The target is a peptidase M23 domain-containing protein from Halomonas.

Target sequence: MRRFGADSRGTLQPMLLATQAGAKAQAVAPGEVRFADGMRQLGDVVIIHHADNLQTVYALCERILVRVGQQVSAGDPLCDVGQSSTTQRYDLLFDLRQGGKPIDPRQVLR

Starting nanobody, numbered sequentially along the chain: EVQLVESGGGLVQAGGSLRLSCAASGFTLSGATTTWYRQAPGKEREWVAAIIKDFYIMYADSVKGRFTISRDNSKNTVYLQMNSLKPEDTAVYYCNVIQRREGGPRKEYWGQGTQVTVSS

Computed backbone of the complex, before any changes:
């Protein structure tokens, strides 16, 4: 698995999670889809707002399965994880924030 | 008429600073997603920094800690503050804006670019 770690200023960074062909990014907790669109070189991106000012970000998707305004439950599929044309890997970019501050996503990942 | 206009580029020595501006006219940047990209000669265009809607900011690893993206809604302008510049930051910098209302059409705008040249 890709590691989570502080960058040079002690700021927590998004994780790059290794997955497999056919993998889907799943919501880590109930919430509302607040962003779902493509961004050049970031693939398709989904952002979920959860209770307690938590936000999760799922990027490097190749296909969005949800819409802005949609309510999701934990485990609901959000997107198909994309394949890098350079490495042939299926990596998901994942970030977790609370109150605008990055927090260690390993507490919510399994 | 809808326009994005980048400005603030120029020649600067390594270690120096520049602030790029991306000013929008004909539409509002608040609630849109603005991304800075850059392209060096002979290289593919690469993303640098993004402000997603009103709630998420991210940076490419190569610029974290040196560059800061921000938006001033009263001036309808997004900025890229570039500090501790290195020769490898030399590129044409482009502003990209994606505007999408819930259920509405997606609109994508590009500026014409502004040159940043960092000399040693």

All structures and binding changes here come from computer prediction, not from laboratory measurement.

Might the Phe55Asp variant be expected to bind the target more poorly?

Result: Yes, poorer binding is expected. The binder's Phe55, in CDR2, rests against target Arg34, Phe35, Ile47 and His49, whereas aspartate makes no lasting contact. Binder Asp54 gains a salt bridge to target Arg34, but this apparently cannot make up for the lost nonpolar packing.

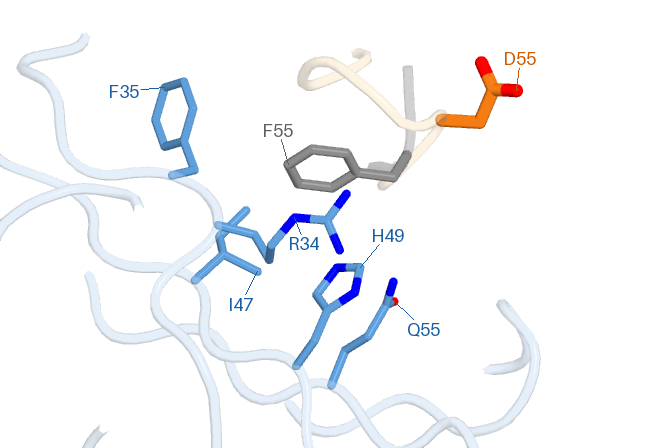
Phe55Asp near target Arg34, Phe35, Ile47 and His49, with the old side chain gray, the new one orange and target residues blue. Dashes in these pictures mark polar contacts in a single prediction; only those that persist from model to model count as bonds in the text.

Does Lys53Gly impair predicted binding?

Result: Yes, it is impaired. Lys53 in the binder's CDR2 lies against target Phe35, and glycine has no side chain to do so. That loss, or a looser loop, may outweigh binder Ile98's new packing on target Met39.

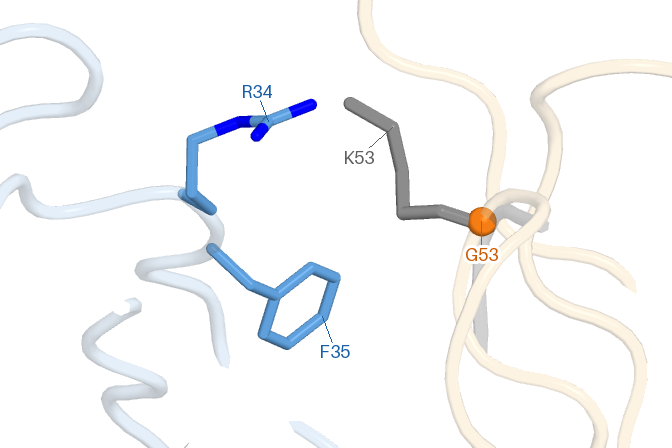
Lys53Gly beside target Arg34 and Phe35.

Would Ile98Glu likely compromise the binder's hold on the target?

Result: Yes, and the predicted loss is large. Binder Ile98, in CDR3, only grazes target Asp37 and Gly38, and glutamate brushes target Gly38, Met39 and Arg40. Such light contacts explain little, though a negative charge near the target's Asp37 may be unwelcome.

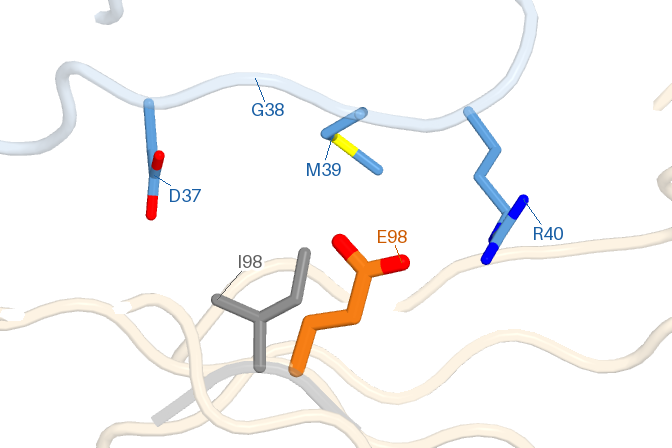
Ile98Glu near target Asp37, Gly38, Met39 and Arg40.

I only have budget for variants predicted to improve binding. Does Tyr56Trp qualify?

Result: It doesn't; predicted binding drops sharply. Binder Tyr56, in CDR2, packs against Ile47, Val57, Asp95 and Arg97 on the target's strands and hydrogen-bonds to that Asp95. Tryptophan is bulkier and lacks the hydroxyl, which may be why no reliable complex emerges.

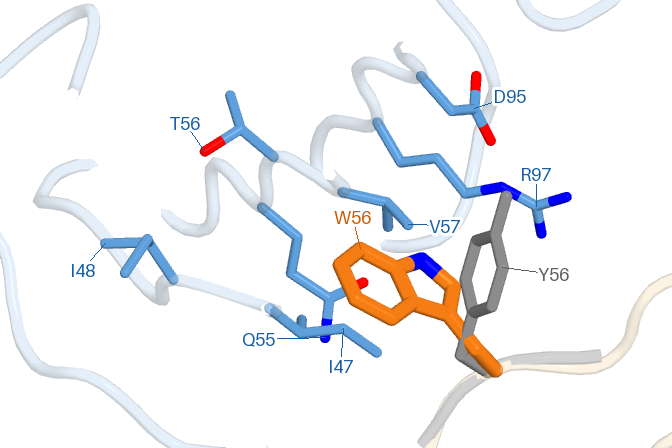
Tyr56Trp laid onto the earlier design's pose, near target Ile47, Val57, Asp95 and Arg97.

Good or bad for predicted binding: Thr35Val/Ile57Arg?

Result: Good, and this candidate becomes the running best. Binder position 35, in CDR1, grazes target Met39 both before and after. In CDR2, Arg57 gives up isoleucine's backbone hydrogen bond to target Arg97 and only skims that residue. The contacts do not explain the gain, and neither replacement can be credited alone.

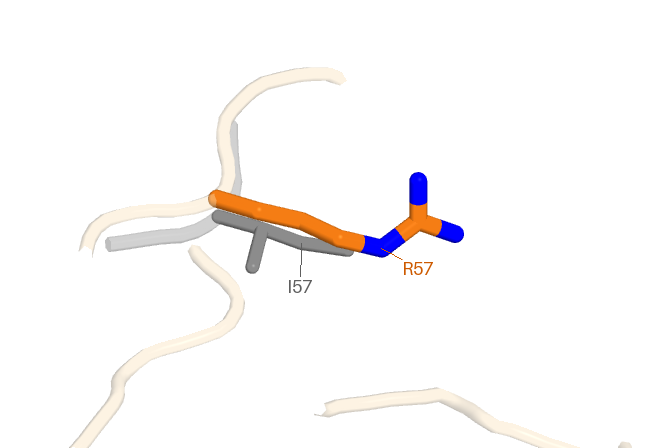
Ile57Arg, with no target residue close enough to be drawn.

Does Ile52Glu/Tyr56Ile compromise recognition of the target?

Result: Yes, severely in the prediction. In the binder's CDR2, Ile52 touches target Phe35, Met39 and Ile47; glutamate loses Met39 and brings charge to this hydrophobic patch. Binder Ile56 reaches target Ile47, Gln55 and Arg97 but loses Val57 and Asp95. Nearby, binder Lys53 and Phe55 both leave target Phe35.

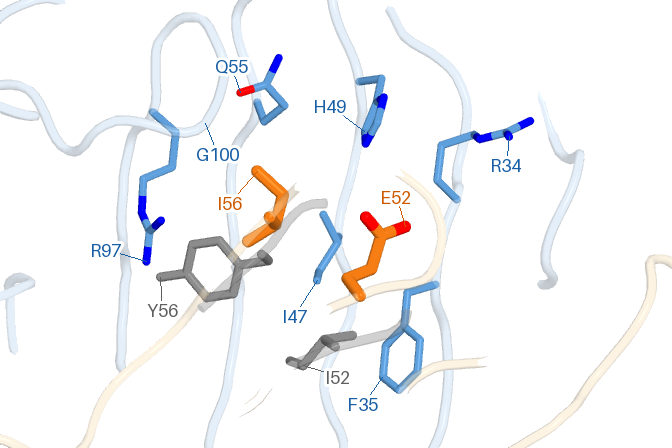
Ile52Glu/Tyr56Ile near target Phe35, Ile47, Gln55 and Arg97.

Might Lys53Leu/Tyr56Thr be expected to bind more poorly?

Result: Yes, much poorer binding is expected, and the binder cannot be placed reliably. Threonine is probably too short to reproduce tyrosine's packing and its bond to target Asp95. Whether leucine could take over lysine's contact with target Phe35 remains open.

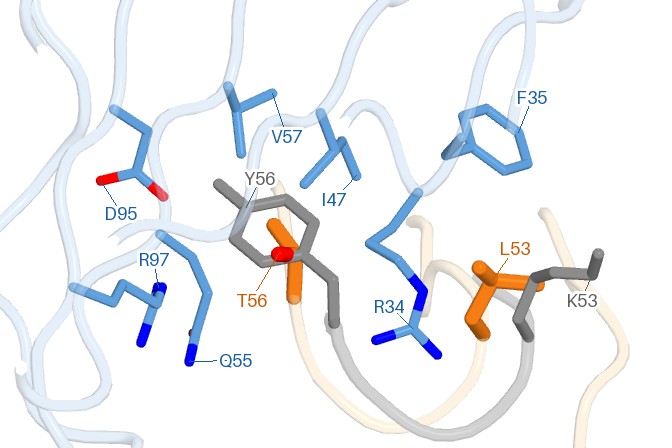
Lys53Leu/Tyr56Thr near target Phe35, Ile47, Asp95 and Arg97.

Does Ala50Thr/Ile52Val impair modelled binding?

Result: Yes, greatly, leaving no trustworthy arrangement to inspect. In the running best, CDR2's Ala50 just reaches target Met39, against which binder Ile52 packs. Threonine might crowd that spot, or valine might underfill it.

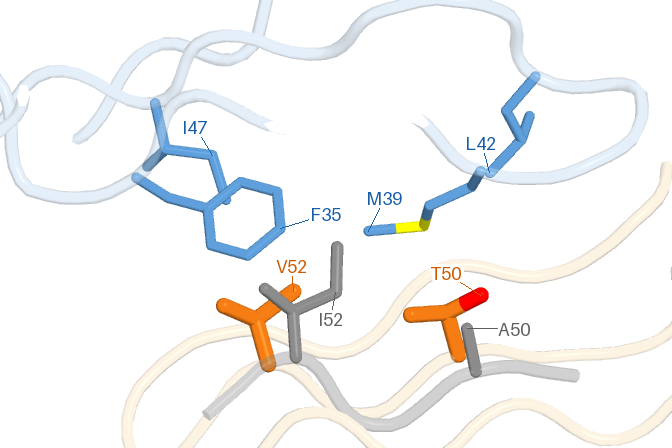
Ala50Thr/Ile52Val near target Phe35, Met39, Leu42 and Ile47.

Would Ile52Tyr/Arg57Glu likely loosen the binder's hold?

Result: Yes, a weaker hold is predicted. Binder Tyr52 keeps isoleucine's partners and adds target Val45, while binder Glu57 forms a salt bridge and a backbone hydrogen bond with target Arg97. Binder Met58 does lose target Leu42, but binder Val35 picks it up. These seemingly favorable contacts do not account for the decline.

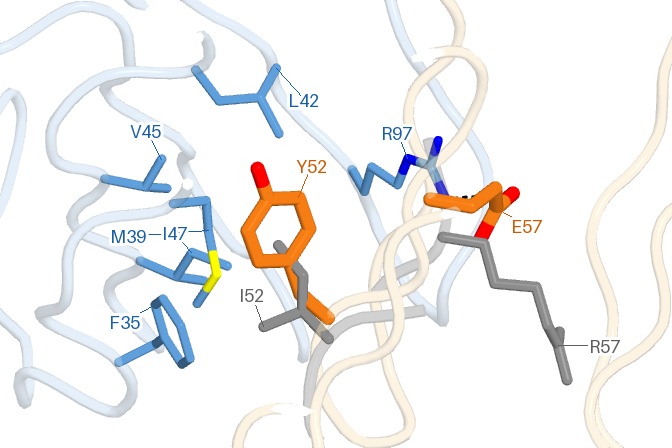
Ile52Tyr/Arg57Glu near target Phe35, Met39, Val45, Ile47 and Arg97.

If my budget covers only predicted improvements, does Arg106Ser qualify?

Result: It doesn't; computed binding falls steeply, and the complex becomes uncertain. Arg106 in the binder's CDR3 forms a salt bridge with target Asp37 and a hydrogen bond to the backbone of target Gly38. Short, uncharged serine presumably cannot supply this anchor.

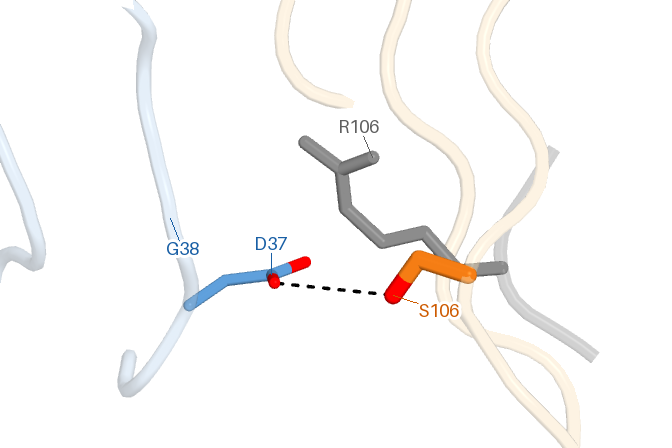
Arg106Ser beside target Asp37 and Gly38.

Good or bad for modelled binding: Phe55Tyr/Arg100Asp?

Result: Very bad. In CDR3, the binder's Arg100 pairs with target Asp37, and aspartate turns that salt bridge into a meeting of like charges. Binder Tyr55 hydrogen-bonds to the backbone of target Arg34, but loses packing on target Phe35 and the running best's backbone bond to target Gln55. Repulsion is a plausible cause, though either replacement could contribute.

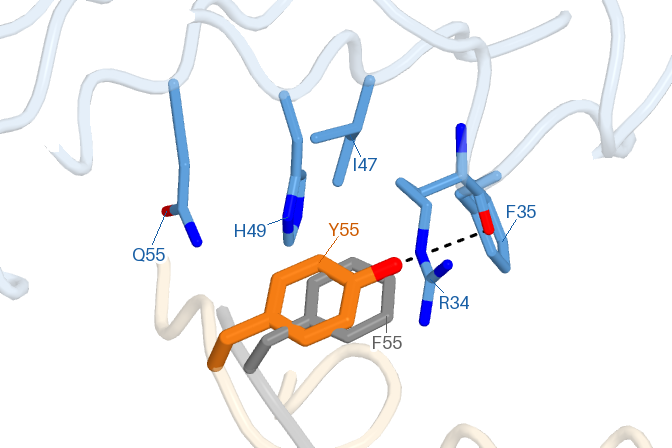
Phe55Tyr near target Arg34, Phe35, Ile47 and His49.

Does Thr33Ile compromise predicted recognition?

Result: Yes, recognition suffers. Binder Thr33, in CDR1, sits against target Met39, and isoleucine keeps that contact while adding target Phe35. The contacts offer no clear reason for the decline, a reminder that touching more of the target need not help.

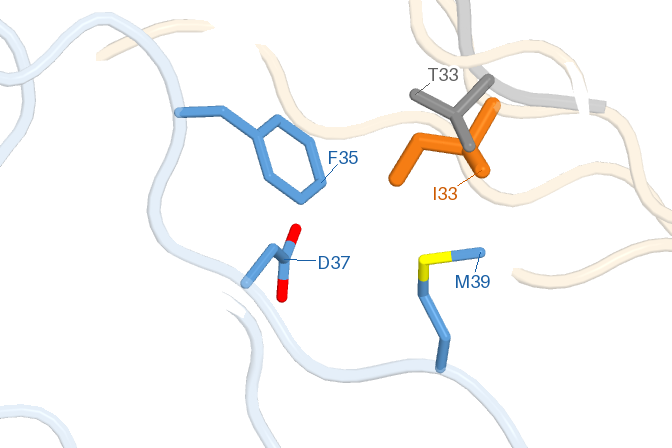
Thr33Ile near target Phe35, Asp37 and Met39.

Might Tyr56Phe be expected to bind more poorly?

Result: Yes, weaker binding is expected. Removing just the hydroxyl ends the hydrogen bond to target Asp95. The ring still touches target Val57 and Asp95, but trades Ile47 and Arg97 for Pro14. Binder Ile52 and Phe55 also lose former partners, suggesting that the hydroxyl helps position CDR2.

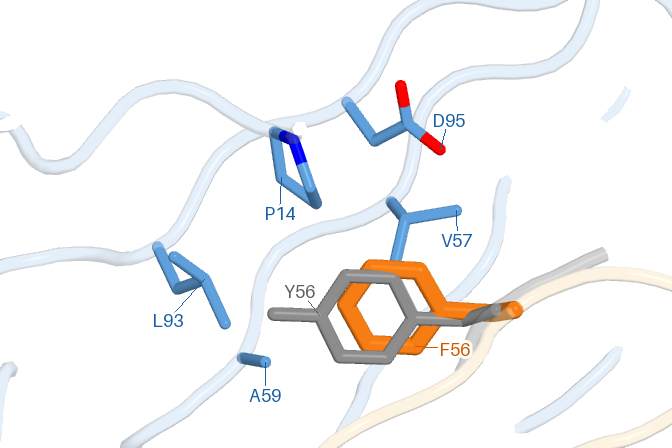
Tyr56Phe with the old binder laid onto the new pose, near target Pro14, Val57 and Asp95.

Does Phe55Trp/Tyr56Ala impair computed binding?

Result: Yes, heavily, and no dependable complex is found. Alanine removes both the ring and the hydroxyl that engage the target's strands. This could be damaging enough by itself, so tryptophan at binder position 55 cannot be judged separately.

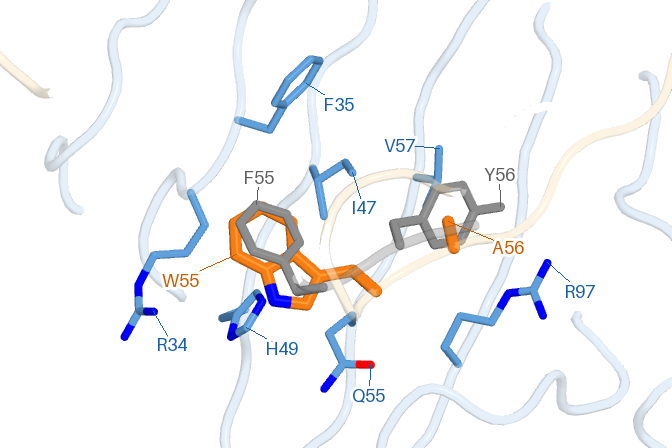
Phe55Trp/Tyr56Ala near target Phe35, Ile47, Val57 and Arg97.

Would Phe55Tyr/Arg106His likely compromise the hold?

Result: Yes, a far weaker hold is predicted, with the binder's placement in doubt. Histidine is shorter than arginine and mostly neutral, so it probably cannot keep the salt bridge to target Asp37. Binder Tyr55 again comes with an arginine replacement, leaving its own effect unknown.

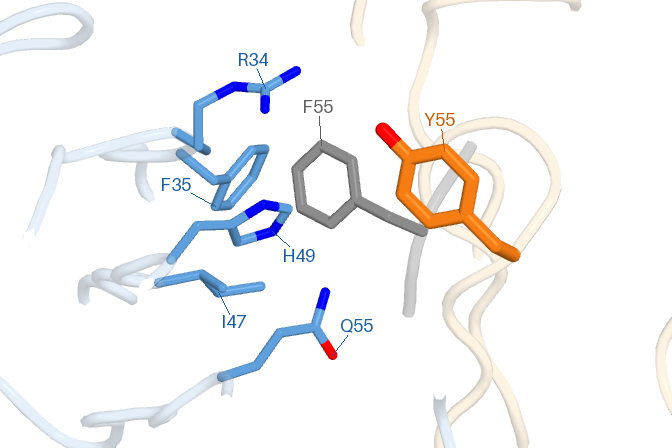
Phe55Tyr laid onto the earlier design's pose, near target Arg34, Phe35, Ile47 and His49.

I can only afford variants expected to bind better. Does Tyr56Ile alone qualify?

Result: It doesn't; predicted binding goes far down. Isoleucine again touches target Ile47, Gln55 and Arg97 without reaching Val57 or Asp95. Binder Arg45 and Phe55 lose backbone bonds to target Gln41 and Gln55 respectively, and binder Met58 leaves target Leu42. This replacement is thus costly even without Ile52Glu.

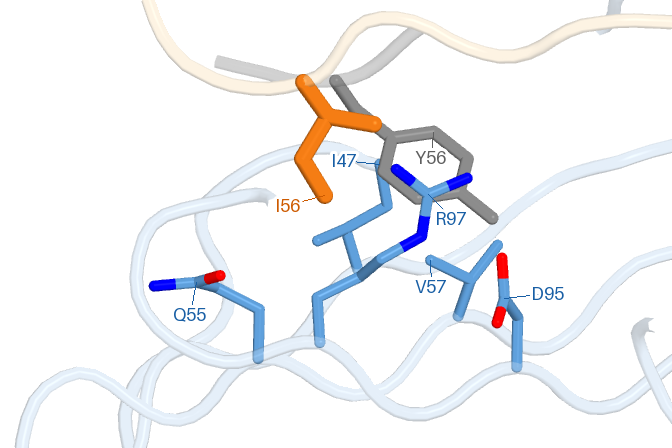
Tyr56Ile near target Ile47, Gln55, Val57, Asp95 and Arg97.

Good or bad for predicted binding: Phe55Leu?

Result: Good, and this candidate becomes the running best. Leucine keeps the packing on target Arg34 and Phe35 and the backbone bond to target Gln55, while giving up Ile47 and His49. Binder Val35 and Ile98 now press against target Met39, although binder Lys64 stops packing on target Gln13. Unlike aspartate, leucine preserves a nonpolar contact, and its smaller size may let the binder settle closer to the target's Met39.

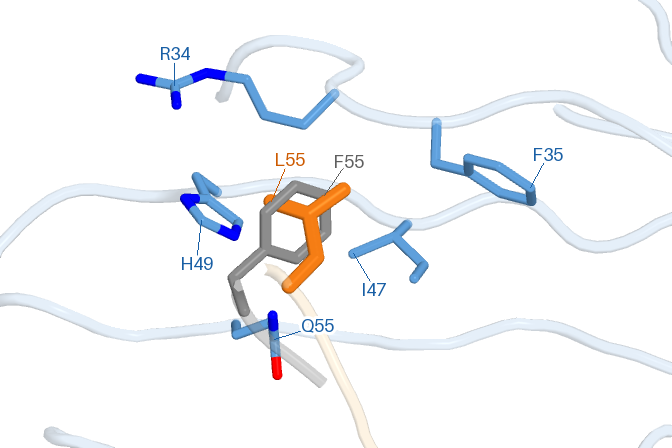
Phe55Leu near target Arg34, Phe35, Ile47, His49 and Gln55.

The best design overall carries Thr35Val/Phe55Leu/Ile57Arg. It is predicted to bind far better than the starting nanobody, with a confidently modelled interface.

Final sequence: EVQLVESGGGLVQAGGSLRLSCAASGFTLSGATTVWYRQAPGKEREWVAAIIKDLYRMYADSVKGRFTISRDNSKNTVYLQMNSLKPEDTAVYYCNVIQRREGGPRKEYWGQGTQVTVSS

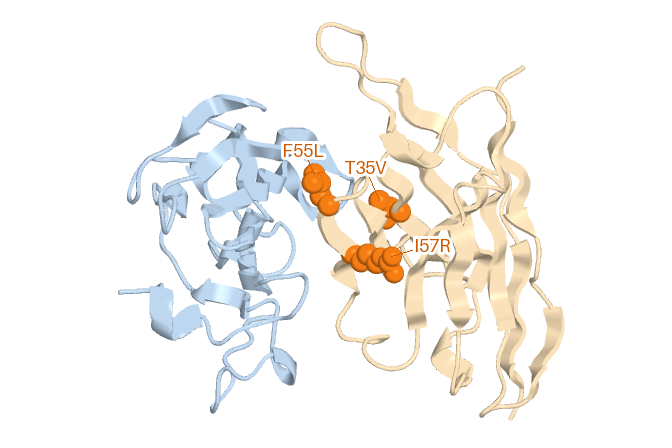
The final complex, with the target pale blue, the binder pale orange and side chains that differ from the start as orange spheres.

The predictions favor a binder that covers the target's hydrophobic patch and complements the charges around it. Binder position 56 calls for tyrosine, with its ring against target Ile47, Val57 and Arg97 and its hydroxyl bonded to Asp95; every candidate replacing it fares worse. Leucine suits binder position 55, beside target Arg34 and Phe35. Binder Thr33, Val35, Ile52 and Ile98 surround target Met39, and binder Lys53 covers Phe35.

Positive charge is favored opposite target Asp37, supplied by binder Arg106 and probably Arg100. Binder Glu108 pairs with target Arg40, and framework residues Tyr37, Arg45, Trp47 and Trp110 hold the target's Arg40 to Leu42 stretch, though none of these is tested by replacement.

The predictions argue against acidic side chains at binder positions 55 and 98, and possibly at 52 and 100, where they appear only in paired replacements. They also disfavor glycine at 53, isoleucine at 33, and choosing a replacement merely because it adds contacts.